Interviewer: How does a small helical protein grip a site that mixes greasy side chains, exposed backbone and acidic groups? The target is a protein adenylyltransferase from an unclassified Frigoribacterium, and the starting design is a 64-residue minibinder.

Target: MTVDPYYWPGTVVLANAFDIHDADELRRVEDDLAGTVLALLDAVDLPDEYGRELLCAIHSTVFGLIYPWAGRLRTVGITKGVGSFTPPEHLDAALHRFEDDLAEAPDGSDRPAFVAALARLYRDLNHVHPFREGNGRAQRAFWDLWCHEEGYRLDWASVTKDENDSACRAGDDGDLGPLEAMFDRVLLRAS

Starting binder: MDIFEKNLEMLKKIAEKFKEKKPEENKEEIDELFEIIDNMPDYDKEEQKKKIKKMLKIFRKLLE

Designer: Every structure and binding outcome here is computed, not measured. The binder faces the target with helices 1 and 3, and each variant is built on and compared with the best design so far, the incumbent.

Interviewer: Binder I3 rests against target A17, G64, Y67 and P68, while binder K49 hydrogen-bonds to target F18's backbone and pairs with target D19. How does I3V+K49D change affinity?

Designer: It probably lowers it sharply, so the starting design stays. No reliable bound arrangement emerges. An aspartate near target D19 may be repelled, though the smaller valine could also contribute.

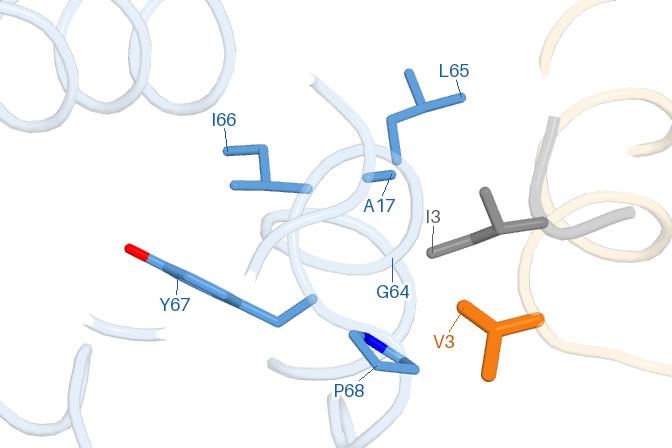
I3V overlaid on the earlier pose near target A17, G64, Y67 and P68, with the old side chain gray, the new orange and target residues blue. The close-ups each come from a single predicted structure, whose polar contacts are dashed; the text follows the consensus of the predictions, so the two can differ.

Interviewer: Binder I3 sits against those same target loops, and K50 has no stable partner. Is I3L+K50E harmful or helpful?

Designer: Very helpful, by prediction, and it becomes the incumbent. L3 meets target G64 and A70. Binder F4 and L8 gain target L65 as binder L11 loosens from it, and binder K49 reaches target I20. Leucine may reseat helix 1, but its effect cannot be separated from K50E's.

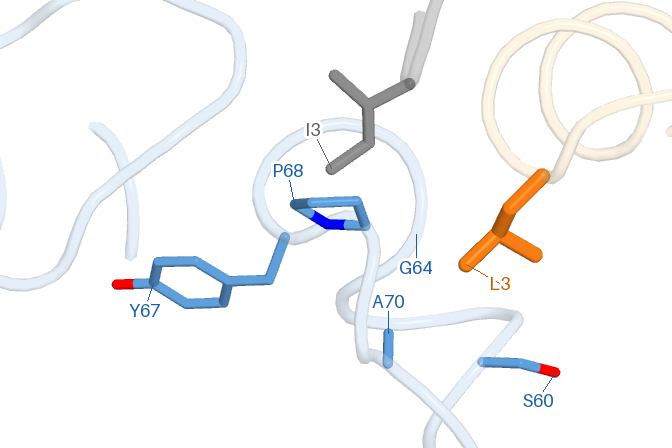
I3L near target G64 and A70, with the old binder overlaid on the new pose.

Interviewer: Binder F4 touches target L65, and binder I14 touches target L40 and A43. With F4L+I14F, gain, loss or no real change?

Designer: A large predicted loss, with no dependable pose. Phenylalanine may crowd the target helix at binder position 14, or leucine may fit position 4 poorly.

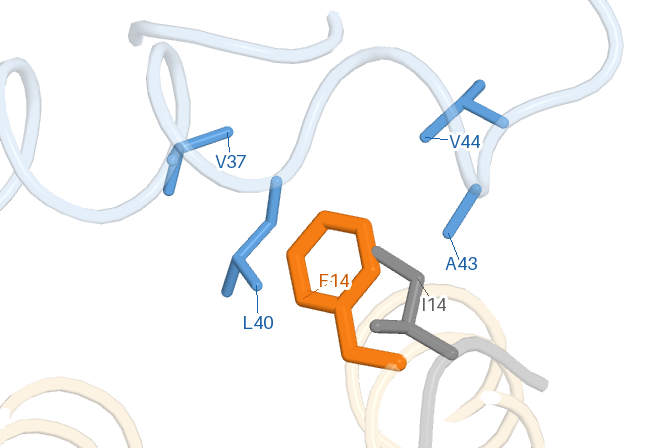
I14F beside target L40, A43 and V44.

Interviewer: What's L3K+K17R+I52W likely to do? The original residues respectively contact target G64 and A70, the A43 backbone, and F18.

Designer: Likely diminish binding greatly. The binder has no convincing placement. Burying lysine's charge or accommodating tryptophan's bulk could be costly, and arginine may share the blame.

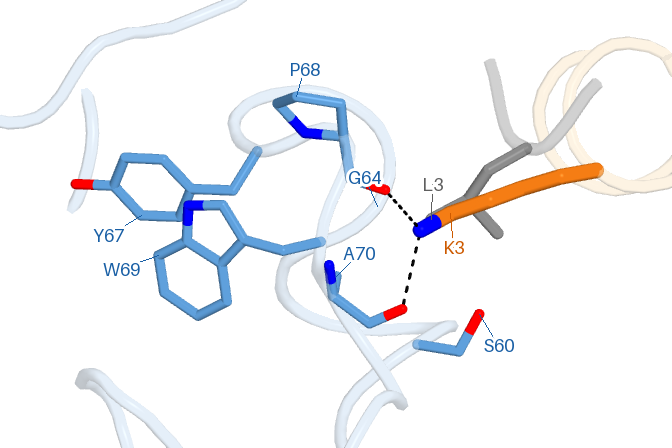
L3K beside target G64, P68 and A70.

Interviewer: Assess L3T+F4V+L11F. Binder L3 and F4 cover target G64, A70 and L65, while binder L11 only grazes target L40 and L65.

Designer: It is likely to lose much affinity. T3 hydrogen-bonds to target P68's backbone and F11 meets target V37 and L65, but V4 scarcely reaches the surface and binder L8 loses target L65. The added bulk may displace useful packing.

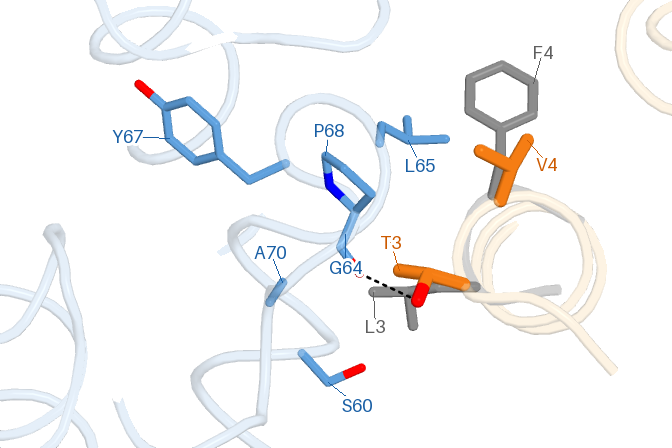
L3T+F4V near target G64, L65 and P68.

Interviewer: Binder L63 lies against target A39 and L40, and binder L3 against target G64 and A70. How does L3F+L63D change affinity?

Designer: It probably lowers it. F3 spreads across target A17, G64, L65, Y67 and P68, but binder F4 and L8 leave target L65, and D63 retains only target L40. A carboxylate beside that leucine plausibly costs more than the ring supplies.

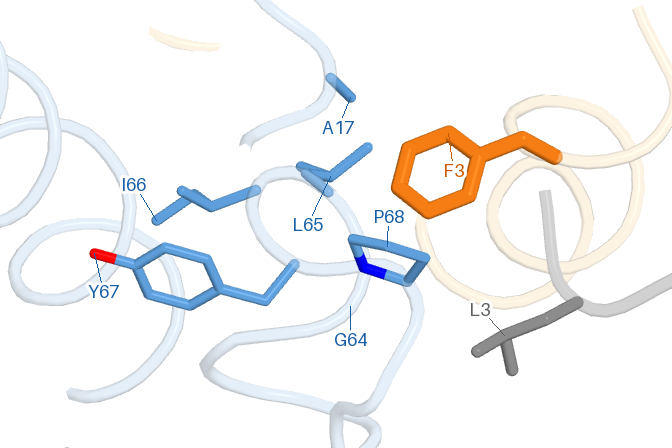
L3F near target A17, G64, Y67 and P68, with the old binder overlaid on the new pose.

Interviewer: Binder N7 hydrogen-bonds to target S60's backbone and touches G64 and L65 there; binder Q48 brushes target F18. Is N7L+Q48F harmful or helpful?

Designer: It is predicted to be very harmful, and no trustworthy complex forms. Leucine's side chain cannot make asparagine's hydrogen bond, a plausible cause, although Q48F comes with it.

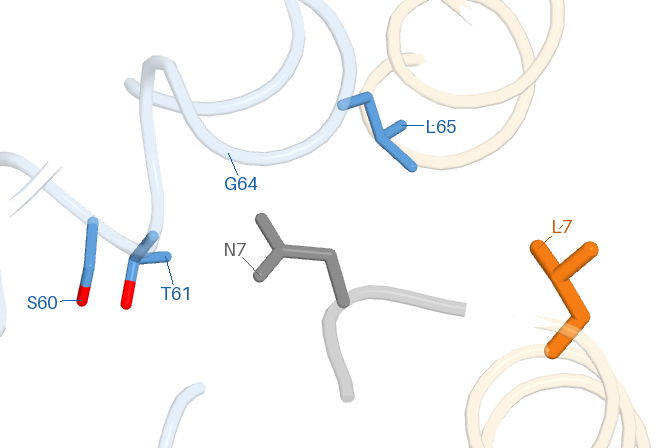
N7L overlaid on the earlier pose near target S60, T61, G64 and L65.

Interviewer: Binder K17 bonds to target A43's backbone, and binder Q48 skims target F18. Say we introduce K17R+Q48W: gain, loss or no real change?

Designer: A large computed loss. R17 keeps the bond, W48 lies against target F18, and binder K49 loses target I20. These contacts hardly explain so large a drop.

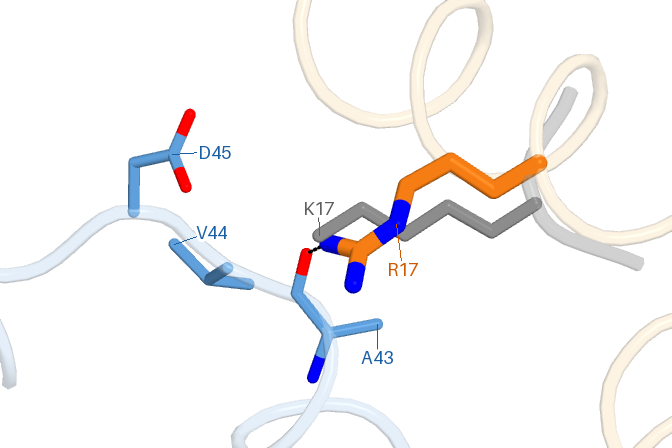
K17R beside target A43, V44 and D45.

Interviewer: What's K45P+E46K+Q48T likely to do? In helix 3, K45 and Q48 only graze target A17 and F18, and binder E46 has no lasting contact.

Designer: Likely enhance binding, and these mutations join I3L+K50E in the incumbent. P45 rests on target F18 and D19, T48 also meets target F18, and K46 stays free. Compact side chains may fit around that ring, and removing an acid near target D19 may help, but no mutation is isolated.

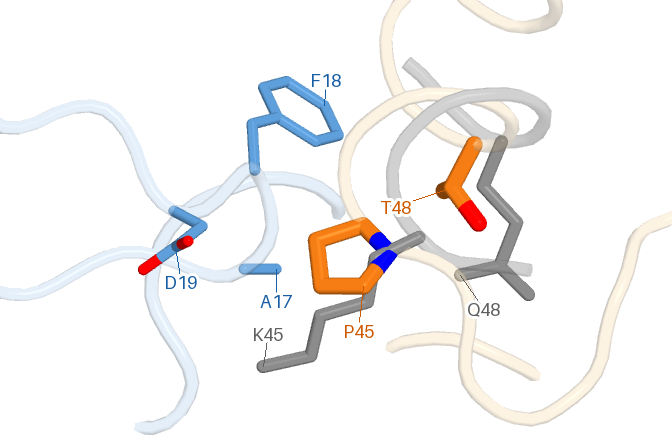
K45P+Q48T beside target A17, F18 and D19.

Interviewer: Assess K21E+R60K. Binder K21 has no steady partner, while R60 forms a salt bridge with target D32 and a hydrogen bond with target T36.

Designer: Predicted affinity holds, and the incumbent stays. K60 loses target T36 but keeps the salt bridge, and E21 remains unengaged. Preserving the charge pair may be enough.

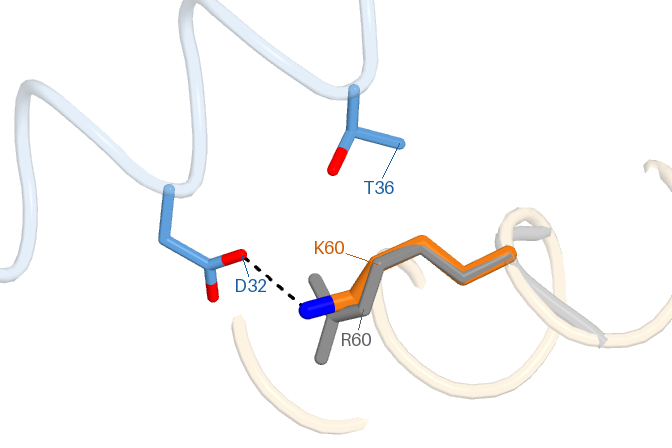
R60K beside target D32 and T36.

Interviewer: Binder I52 touches target F18 and L65; binder loop residues D2 and E24 make no stable contact. How does D2T+E24K+I52V change affinity?

Designer: It probably leaves it unchanged, so nothing carries forward. The loop positions stay free, and V52 keeps only target F18, suggesting that its reach to target L65 is dispensable.

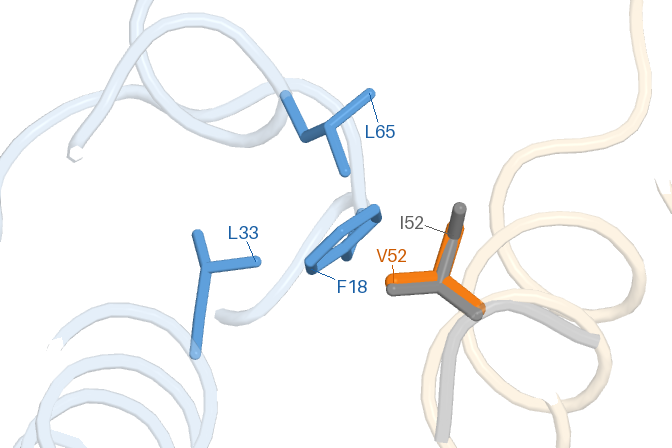
I52V near target F18, L33 and L65.

Interviewer: Binder N7 now bonds to the target backbone at S60 and T61, as binder K17 does at A43. Binder K49 touches target F18 and I20 and pairs with target E25. Is N7Q+K17V+K49R harmful or helpful?

Designer: Very harmful in the prediction, which finds no secure pose. Valine cannot replace lysine's hydrogen bond, and the longer glutamine and arginine may misplace their polar groups.

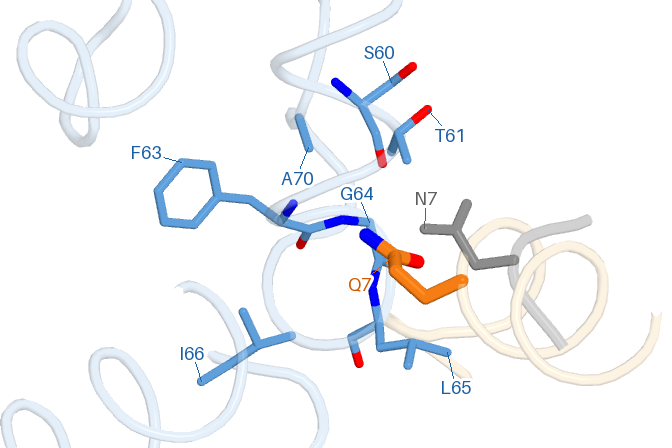
N7Q overlaid on the earlier pose near target S60, T61, G64 and L65.

Interviewer: Binder L3 contacts target G64, P68 and A70, and binder F4 contacts target L65. With L3T+F4M, gain, loss or no real change?

Designer: No real change is predicted, and the incumbent remains. T3 bonds to target P68's backbone, while M4 keeps target L65. Threonine's tolerance here suggests that the loss with L3T+F4V+L11F owes more to the other mutations.

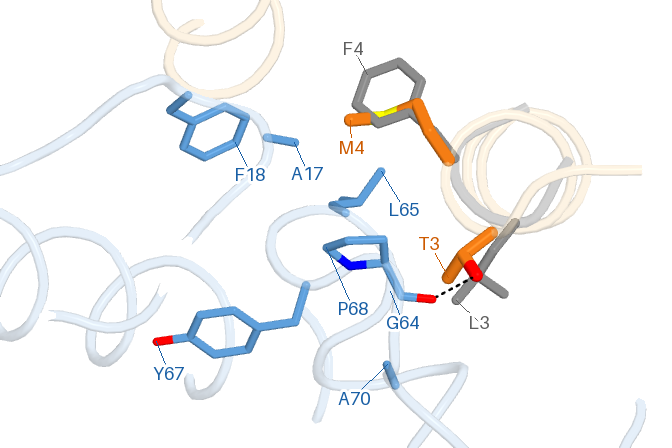
L3T+F4M near target G64, L65 and P68.

Interviewer: What's F4M+L8S+K49Q likely to do? Binder F4 and L8 share target L65, and binder K49 engages target F18, I20 and E25.

Designer: Likely diminish binding greatly. M4 and S8 make no steady contact, and Q49 keeps only target F18. Since methionine is tolerated alongside L3T, the missing leucine or salt bridge seems the likelier cause.

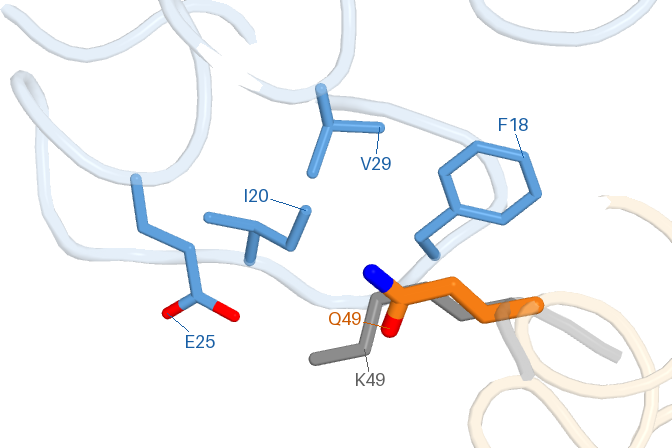
K49Q beside target F18, I20 and E25.

Interviewer: Assess L11K+L56V. Binder L11 lightly touches target L40 and L65, and binder L56 sits against target D32, L33 and T36.

Designer: It is expected to lose much affinity, and its placement is uncertain. Lysine may bring charge into a greasy region, while valine is shorter than leucine and less comfortable in a helix.

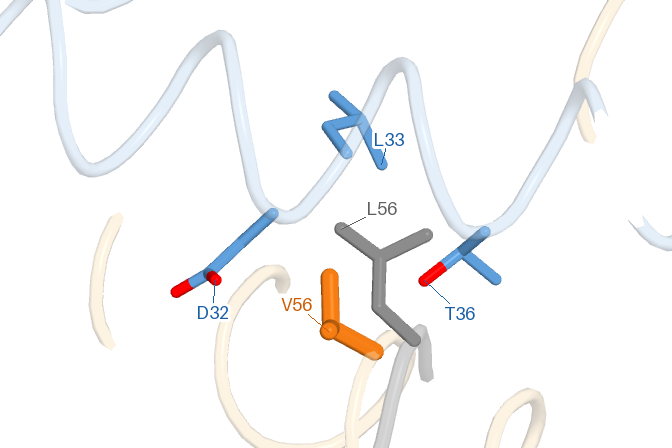
L56V beside target D32, L33 and T36.

Interviewer: How does F4Q+N7T+L63F change affinity? The original residues respectively engage target L65, the S60 and T61 backbone, and A39 and L40.

Designer: It probably lowers it sharply. Q4 gains a bond to target L65's backbone, but T7 lacks asparagine's bonds and F63 loses target A39. Binder F18 also leaves target L40. This fits a need for asparagine without proving it.

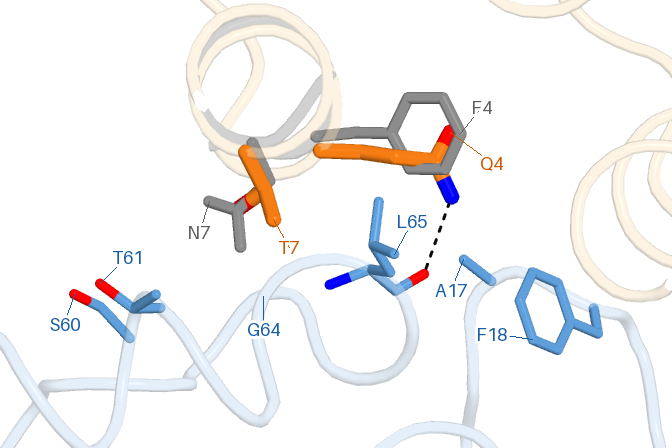
N7T+F4Q near target S60, T61 and L65.

Interviewer: Binder L8, F18 and T48 touch target L65, L40 and F18, respectively. Is L8K+F18N+T48I harmful or helpful?

Designer: Very harmful, as modelled, with no credible docked arrangement. Making two hydrophobic residues polar may uncover the target's leucines or unsettle the binder's own fold.

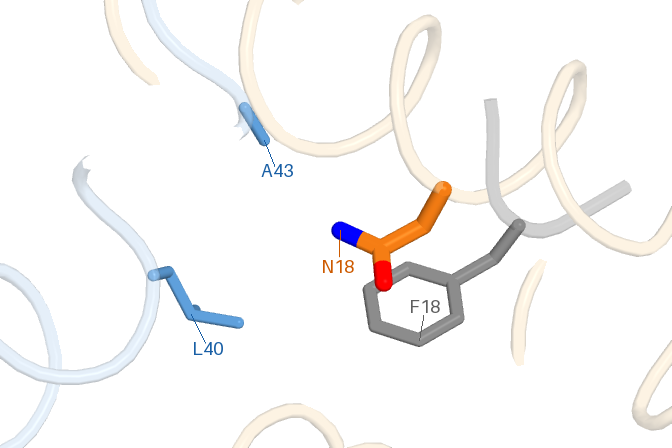
Binder F18N beside target L40 and A43.

Interviewer: Binder T48 meets target F18, and binder R60 holds target D32 and T36. Say we introduce T48W+R60Y: gain, loss or no real change?

Designer: A large predicted loss. Y60 gives up the salt bridge and merely brushes target T36. W48 still meets target F18, but binder P45 loses its contacts. Both the lost charge and crowding by tryptophan could matter.

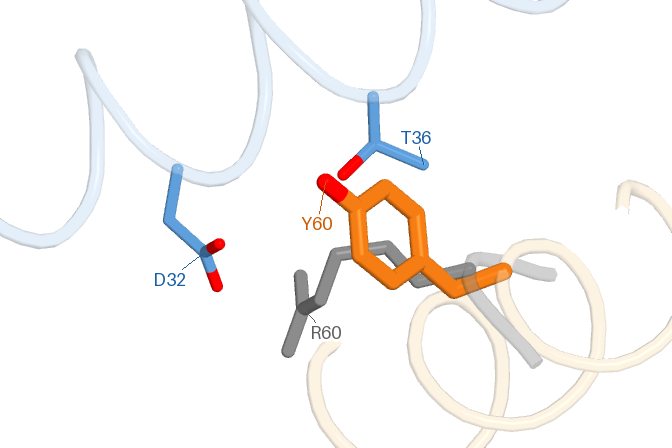
R60Y beside target D32 and T36.

Interviewer: Which design comes out best overall?

Designer: The one carrying I3L+K45P+E46K+Q48T+K50E, which is predicted to bind far better than the start and has a confidently modelled interface.

Final binder: MDLFEKNLEMLKKIAEKFKEKKPEENKEEIDELFEIIDNMPDYDPKETKEKIKKMLKIFRKLLE

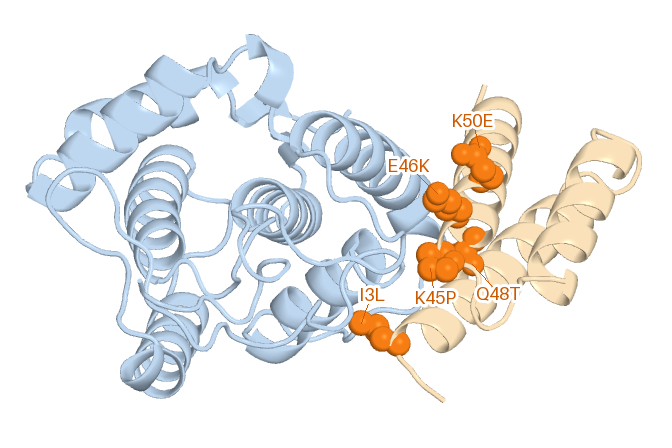
The final complex, with the target pale blue, the binder pale orange and side chains that differ from the start as orange spheres.

Interviewer: What does this target want from a binder?

Designer: The predictions favor hydrophobic cover with precisely placed polar groups, though the grouped mutations leave individual roles inferred. On helix 1, they favor L3 against the target loop around G64, binder F4 and L8 over target L65, and binder I14 and F18 over target L40. Threonine at binder position 3 with methionine at 4 is tolerated. Binder N7 and K17 supply hydrogen bonds to the target backbone.

On helix 3, they favor compact P45 and T48 around target F18, with isoleucine or valine at binder position 52. Binder L56, F59 and L63 cover the target helix from L33 to L40. Binder K49 pairs with target E25, and arginine or lysine at binder position 60 pairs with target D32.

They disfavor variants that replace binder N7, K17 or K49, put aromatic bulk at binder positions 11, 14 or 48, or place polar side chains at binder positions 8, 11, 18 or 63.